# A helical minibinder against the Rho-GAP domain of T-cell activation Rho GTPase-activating protein

The starting design is a 66-residue minibinder that lays its second, third and fourth helices against a largely helical surface of its target, the Rho-GAP domain of human T-cell activation Rho GTPase-activating protein. All structures here are computed models, and the binding outcomes are predicted from them rather than measured.

Target sequence: QPLSIICGDSDTLPRPIQDILTILCLKGPSTEGIFRRAANEKARKELKEELNSGDAVDLERLPVHLLAVVFKDFLRSIPRKLLSSDLFEEWMGALEMQDEEDRIEALKQVADKLPRPNLLLLKHLVYVLHLISKNSEVNRMDSSNLAICIGPNMLTLENDQSLSFEAQKDLNNKVKTLVEFLIDNCFEIF

Starting design: MKTEEELIQEAREKLERLVEETGDLDEAVMRFLERDAELRKYLLRMMVNYGFFEEYREKRRERRRQ

Modelled complex:
Amino acid sequence: QPLSIICGDSDTLPRPIQDILTILCLKGPSTEGIFRRAANEKARKELKEELNSGDAVDLERLPVHLLAVVFKDFLRSIPRKLLSSDLFEEWMGALEMQDEEDRIEALKQVADKLPRPNLLLLKHLVYVLHLISKNSEVNRMDSSNLAICIGPNMLTLENDQSLSFEAQKDLNNKVKTLVEFLIDNCFEIF
Amino acid sequence: MKTEEELIQEAREKLERLVEETGDLDEAVMRFLERDAELRKYLLRMMVNYGFFEEYREKRRERRRQ
């Protein structure tokens, strides 16, 4: 479902999404392989069903890897994705600027074009990913690794089904580079 | 009994002090997460919804002009 329908015009995320991000913020930095490791498939389906039905769930008792996997499923479900396929060329144009200060400013301008719910979620997410990346000696997930694992869920092209294997690989590399930069520089960009 | 908004304000003040003590945002945030079991759960919302980094960057720009 679109984030605009779920969030409306409020300055808040859906309660379960906010709670998952808070837990990932607190526990993710100490969790080895976070966002890379898989979760039990039955538990994954059961949690998604419980969250979709609106049932109260004690998220803090669940495995952190399960929360990360379900969060990635949520990202994948967002129409046009979190970073918005409509803005793909603007994201790439900003990323190509040679001067880092100019690149940061250009990325801020692109981010400001996102629907408000998308920008709200993006801020929460990149701050969490940044904190995880700063503890990579423990969790084994630096910003590059995180970008590889989560980037495909954050940005695609509208017509990516028609892409050759080589073009899809190039797309994935561009998105990885973008997401890695957003993670590393989130305190300046957002 | 403190309200959620009061706890978020306490979290902001504590992080600001840690930034002053360490001189480094990353170090300050990591110390905050380690030190405060009650307030740390408000960190993410405080950073996103209450303009912490925007204000920090503005204060930094003002210092550089002086």
């Amino acid at each position: 479902q679109p984030l605009s329908i779920i969030c409306g015009d409020s300055d808040t995320l859906p309660r379960p999404i906010q709670d998952i991000l808070t837990i990932l913020c607190l526990k993710g930095p100490s969790t080895e392989g976070i966002f890379r490791r898989a979760a039990n498939e039955k538990a994954r389906k059961e949690l998604k069903e419980e969250l979709n039905s609106g049932d109260a769930v004690d998220l803090e008792r669940l495995p952190v890897h399960l929360l990360a996997v379900v969060f990635k499923d949520f990202l994948r479900s967002i129409p046009r994705k979190l970073l918005s396929s409509d803005l793909f060329e603007e994201w790439m144009g900003a990323l190509e600027m040679q001067d880092e200060e100019d690149r940061i400013e250009a990325l801020k301008q692109v981010a400001d074009k996102l629907p408000r719910p998308n920008l709200l979620l993006l801020k929460h997410l990149v701050y969490v990913l940044h904190l995880i990346s700063k503890n990579s000696e423990v969790n084994r997930m630096d910003s590059s690794n995180l970008a590889i694992c989560i980037g495909p869920n954050m940005l695609t092209l509208e017509n990516d089904q028609s892409l050759s294997f080589e073009a899809q690989k190039d797309l994935n590399n561009k998105v990885k580079t973008l997401v890695e930069f957003l993670i590393d520089n989130c305190f300046e960009i957002f | 009994m403190k309200t959620e908004e009061e706890l978020i304000q306490e979290a902001r003040e504590k992080l600001e002090r840690l930034v002053e003590e360490t001189g480094d945002l990353d170090e300050a945030v990591m110390r905050f997460l380690e030190r405060d079991a009650e307030l740390r759960k408000y960190l993410l919302r405080m950073m996103v919804n209450y303009g912490f980094f925007e204000e920090y960057r503005e204060k930094r720009r003002e210092r550089r002009r002086q």

Helix 3 sits centrally, with L44 lodged among target L21, C25, H124, Y127 and V128, and V48 against target K123, H124 and Y127. On helix 2, D26 hydrogen-bonds to target H130 and forms a salt bridge with target K134. Helix 4 brings F53, R57 and R60 to the target's C-terminal end.

Residues belong to the binder unless labelled as the target's. Each design is made from, and compared with, the reference, meaning the best design so far.

## The flanking helices and the edges of helix 3

In simulations of the complex, L25V+D26Y+R40K+R45F is predicted to bind far less favorably than the reference. No reliable placement emerges, so the new contacts are unknown. Tyrosine cannot reproduce the salt bridge from D26 to target K134, a plausible cost, but the side chains meeting target F187, L26 and Q18 also change.

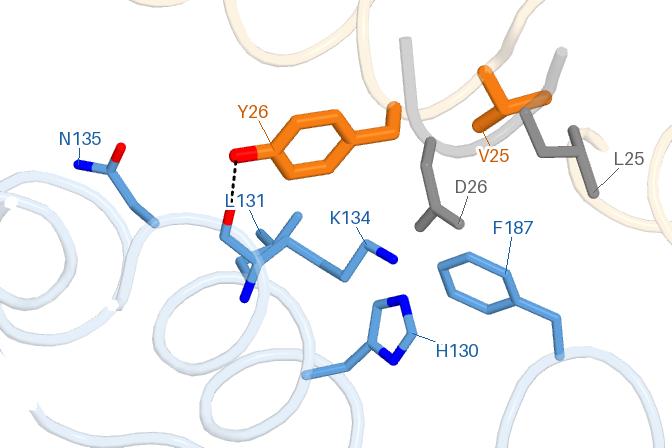
D26Y and L25V near target H130, K134 and F187, with old side chains in gray, new ones in orange and target residues in blue. Each close-up shows one of several predicted models, with close polar atoms joined by dashes; some don't hold up in repeat predictions, and the text doesn't count them.

Owing to F53Y+R57L, the modelled complex weakens greatly. Y53 gains hydrogen bonds to the backbone of target F187 and E188 but leaves target Y127. L57 still touches target E188, yet cannot donate arginine's hydrogen bonds to the backbone of target F187 and F190. Either loss could outweigh the new bonds.

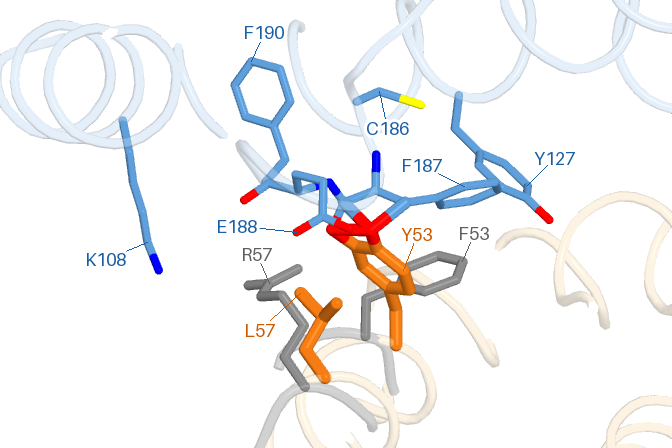
F53Y and R57L beside target Y127, F187, E188 and F190.

For K41T+N49K, the prediction flags a possible loss of affinity. T41 rests on target L26, which lysine only grazed, while K49 gives up asparagine's faint contacts with target D11, L120 and H124. R45 now approaches target R15, and repulsion between them may contribute. The starting design remains the reference.

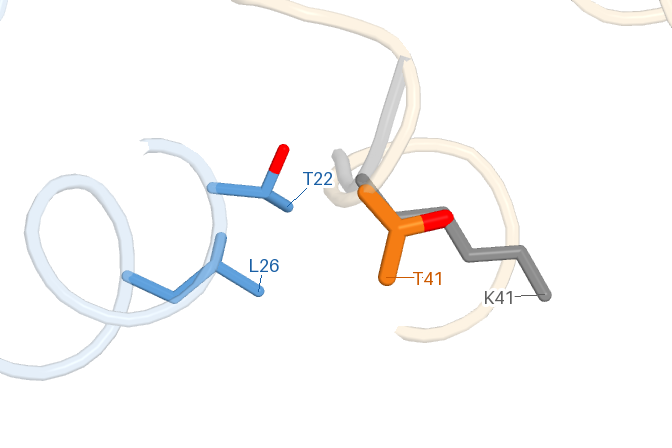
K41T beside target T22 and L26.

## Helix 2 and the central hydrophobic patch

Predicted binding under M30F+F32L+K41R+M47L is improved, and this design becomes the reference. Where methionine only brushed target L131, F30 spreads across target P29, L131, K134 and N135. R41 leans on target L26 and forms a salt bridge with target E60. L47 keeps the contact with target Y127, and position 32 still has no steady target partner. Broader packing and the new charge pair are plausible sources of the gain, though neither is isolated.

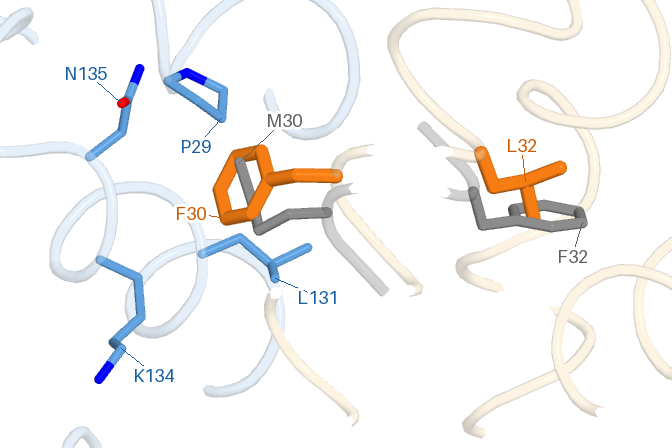
M30F and F32L, shown with target P29, L131, K134 and N135.

The model suggests that L44P+V48E leaves affinity far lower than before. The binder has no dependable orientation. Proline tends to disrupt a helix, and glutamate puts a charge where valine lay against target H124 and Y127, so both probably damage the central patch.

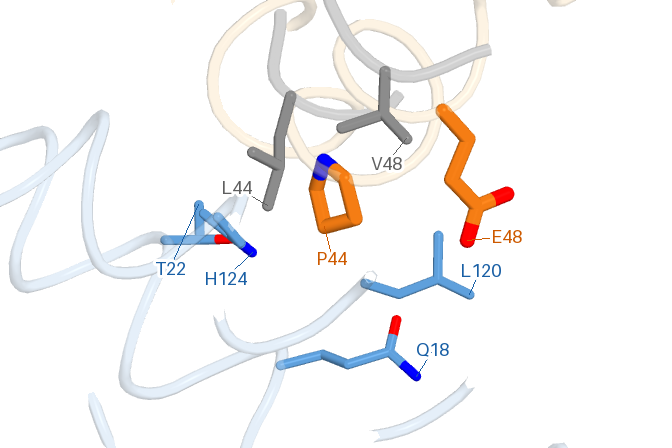
L44P and V48E with target Q18, T22, L120 and H124, the old binder superimposed on the new pose.

With D26W+L44I+R57F+R60E, binding drops sharply, according to the model. The resulting arrangement is uncertain, but chemistry suggests several costs. Tryptophan cannot form the salt bridge to target K134, phenylalanine cannot donate hydrogen bonds to the target backbone, and E60 would repel target E188, the partner of R60.

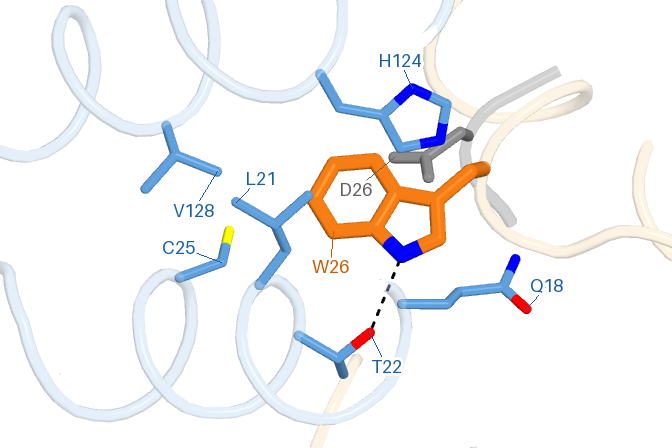
D26W with target Q18, L21, C25 and H124, the old binder superimposed on the new pose.

In simulations, F30W+F53Y is computed to bind much less favorably than the reference. W30 keeps target P29 and N135 but loses target L131 and K134, while Y53 adds hydrogen bonds to the backbone of target C186, F187 and E188. Elsewhere, D26 loses its salt bridge and L44 parts from target Y127. The larger rings may shift the binder enough to spoil established contacts.

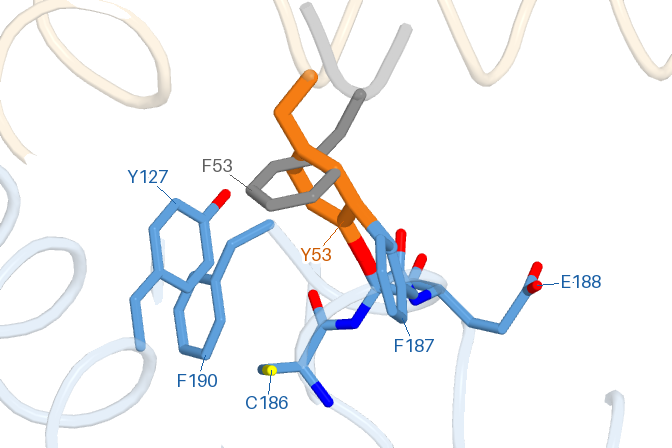
F53Y among target Y127, C186, F187, E188 and F190.

Owing to L7K+L25P+L33A+R57Q, the complex is expected to weaken severely. The model cannot place the binder with confidence. Proline may distort helix 2 where L25 met target F187, and glutamine may fall short of the target backbone that R57 reached. L7 and L33 had little or no target contact, although replacing them could disturb the fold.

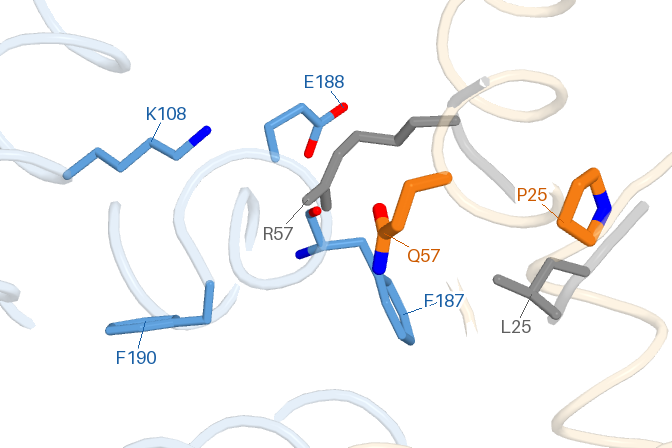
R57Q and L25P with target K108, F187, E188 and F190.

F30E+V48W is flagged for a possible large loss of computed affinity. No trustworthy binding geometry results. Glutamate would cover target P29 and L131 poorly compared with phenylalanine, and tryptophan may be too bulky for the site valine occupies beside target H124.

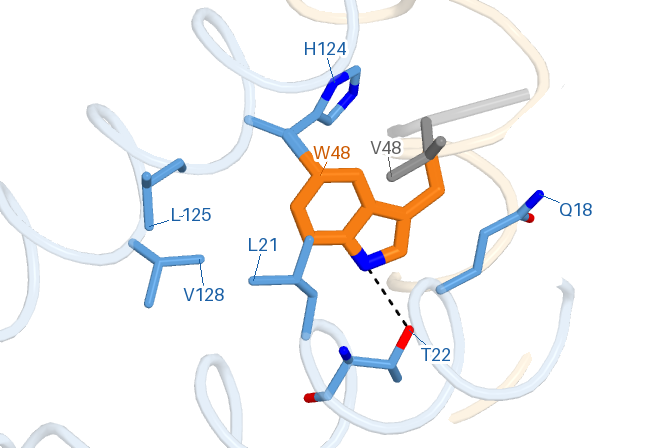
V48W with target Q18, L21, H124 and V128, the old binder superimposed on the new pose.

Modelled binding under L25M+R41I+L44I+F53I is badly impaired. The placement is again unresolved. I41 cannot form a salt bridge with target E60, and isoleucine, which branches close to the backbone, may fit around target Y127 less well than L44 and F53 do. Hydrophobic character alone appears insufficient.

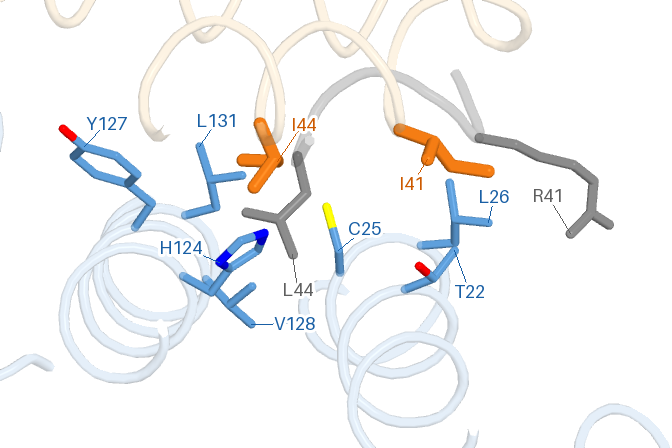
L44I and R41I with target T22, C25, L26, H124 and Y127.

## Helix 4 and the target's C-terminal end

In the simulated complex, N49D+F53M is predicted to bind more favorably than the reference, and both mutations are carried forward. D49 hydrogen-bonds to target H124, which asparagine only skimmed. M53 retains the contacts of phenylalanine with target Y127 and F187, perhaps fitting between them more easily through its flexibility. Either mutation could account for the gain.

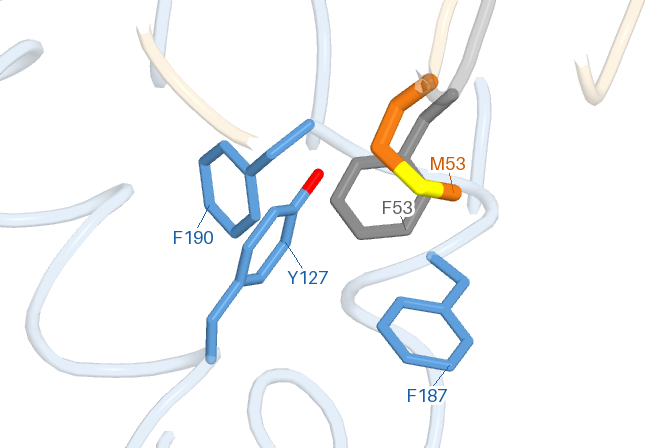
F53M beside target Y127, F187 and F190.

With F30W+M53F, the predicted complex weakens greatly. F53 keeps the partners of methionine and adds target F190, but W30 holds only target P29, giving up target L131, K134 and N135. The salt bridge from D26 to target K134 disappears, as in the earlier W30 design, which suggests that tryptophan unsettles this part of helix 2.

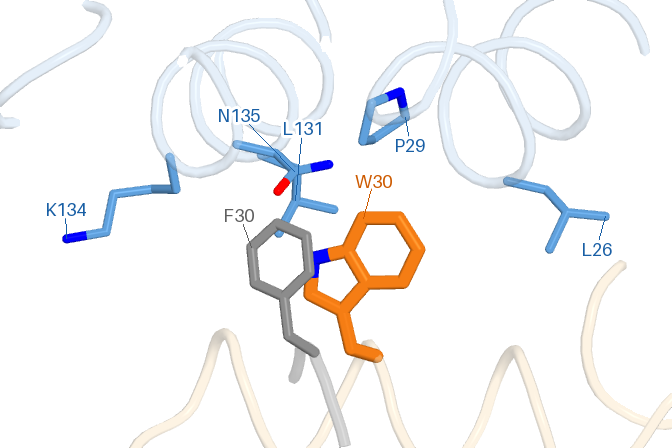
F30W with target L26, P29, L131, K134 and N135.

For V48H+R57K, the model flags a possible steep loss of affinity. It finds no convincing way to seat the binder. Histidine brings a larger, more polar group to the central patch. Lysine preserves the charge of R57 but lacks the branched guanidinium group suited to bonding with the backbone of both target F187 and F190.

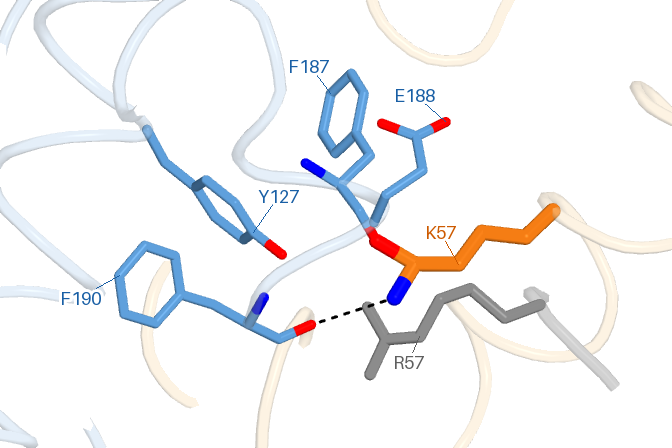
R57K with target Y127, F187, E188 and F190.

## The surface around target L131 and the face of helix 3

Computed binding under L15M+V29A is slightly improved, making this design the reference. Position 15 has no steady target contact before or after, and A29 only grazes target L131, against which valine rested. The contacts do not explain this small gain.

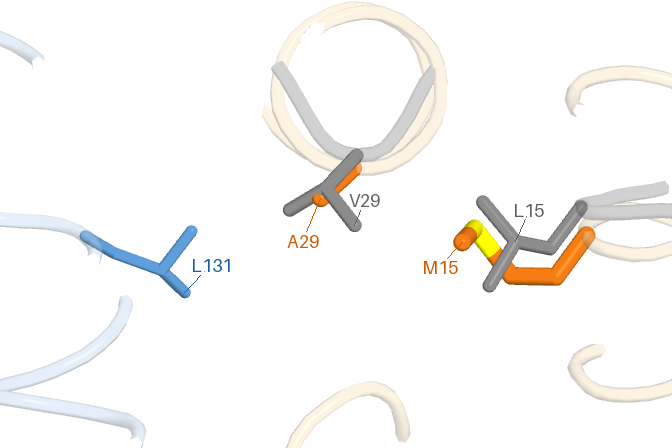
V29A and L15M, shown with target L131.

The model suggests that F30M+D36E leaves affinity about where it was, and the reference is retained. M30 keeps only target L131 among the partners of F30, and loop position 36 remains without a steady contact. R60 loses its salt bridge, while contacts from D49 to target H124 and from R41 to target L26, which had lapsed in the reference, return. These shifts may offset one another, and F30 appears not to be essential.

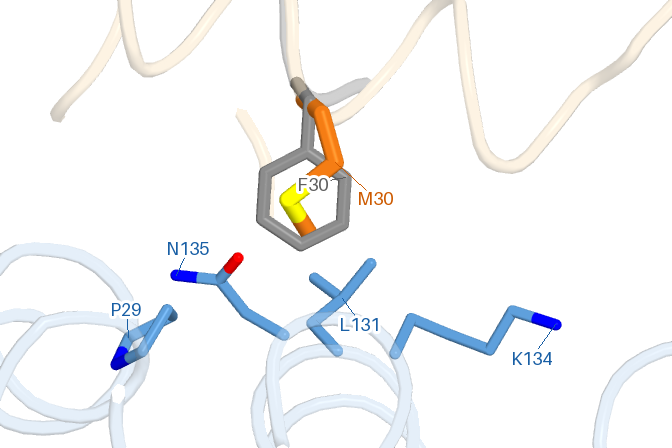
F30M beside target P29, L131, K134 and N135.

With F30M+R41K+R45Y+L47V, modelled binding drops steeply. Y45 adds a hydrogen bond to the backbone of target Q18, and V47 still meets target Y127. However, M30 touches only target N135, K41 lacks the salt bridge to target E60, and R57 loses its bond to target F187. Since the previous design tolerates F30M, the lost polar contacts are plausible causes.

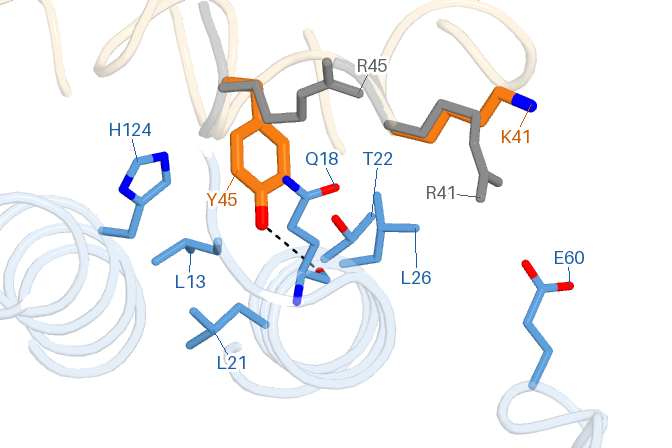
R45Y and R41K with target Q18, L26, E60 and H124.

In simulations, A29I+F30M+R41I+L44I is predicted to bind less favorably than the reference. I29 gains packing against target L131 and F187, but M30 scarcely reaches the target, and I41 trades the salt bridge for contact with target T22. I44 keeps target H124 and Y127 while losing target L21, C25 and V128, suggesting that the shape of leucine better spans this site.

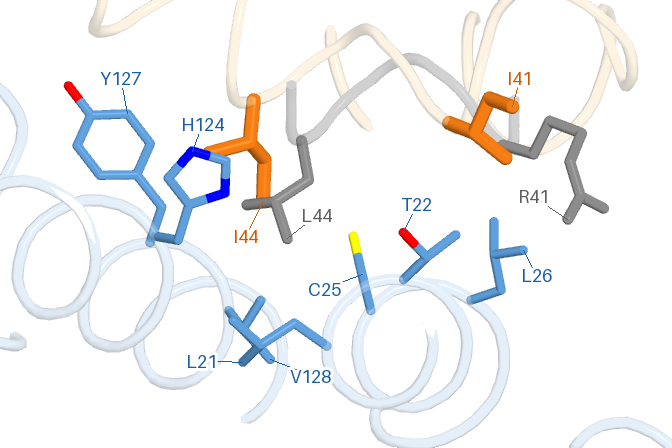
L44I and R41I with target L21, T22, C25, H124, Y127 and V128.

Owing to R40M+V48Y, the complex is predicted to weaken. M40 lies against target L26 as arginine did, and Y48 keeps the partners of valine while also reaching target F190. The contacts offer no clear explanation, though crowding by the larger ring is possible.

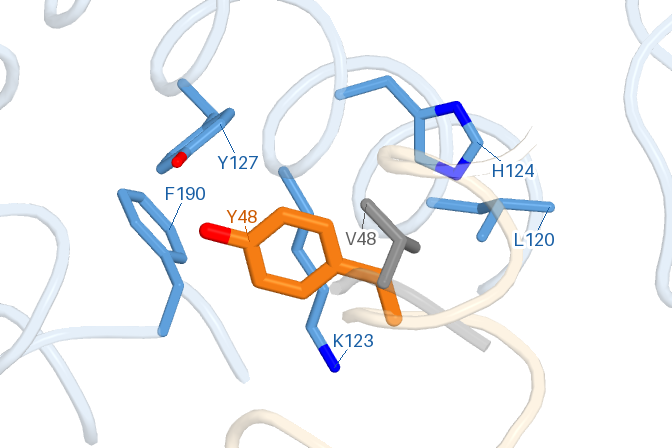
V48Y among target L120, K123, H124, Y127 and F190.

## The interface as a whole

The best design overall is the one produced by L15M+V29A. It carries L15M+V29A+M30F+F32L+K41R+M47L+N49D+F53M relative to the starting design and is predicted to bind far better, with a confidently modelled interface.

Final design: MKTEEELIQEAREKMERLVEETGDLDEAAFRLLERDAELRRYLLRMLVDYGFMEEYREKRRERRRQ

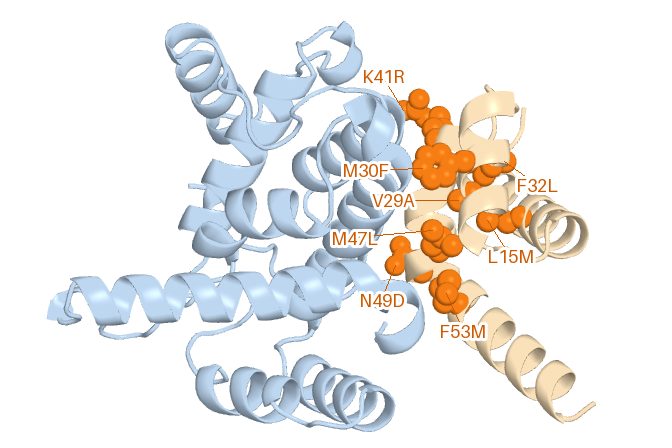
The final complex, with the target in pale blue, the binder in pale orange and side chains that differ from the start as orange spheres.

The predictions favor a closely fitted hydrophobic centre: leucine at 44 spanning target L21, C25, H124, Y127 and V128, a compact valine at 48, and nonpolar side chains such as L47 and M53 around target Y127. On helix 2, L25 covers target F187, alanine suffices at 29, and position 30 accepts phenylalanine or, in one setting, methionine.

Around this centre, they favor aspartate at 26 for target H130 and K134, and arginines at 41 for target E60, at 57 for the target's C-terminal backbone and at 60 for target E188. Aspartate at 49 also accompanies a gain, although its bond to target H124 comes and goes.

Because every design combines mutations, these preferences remain inferences. The predictions weigh against proline within the contacting helices, tryptophan at 30, isoleucine at 44, large or charged residues at 48, tyrosine at 53, and replacement of D26 or R57.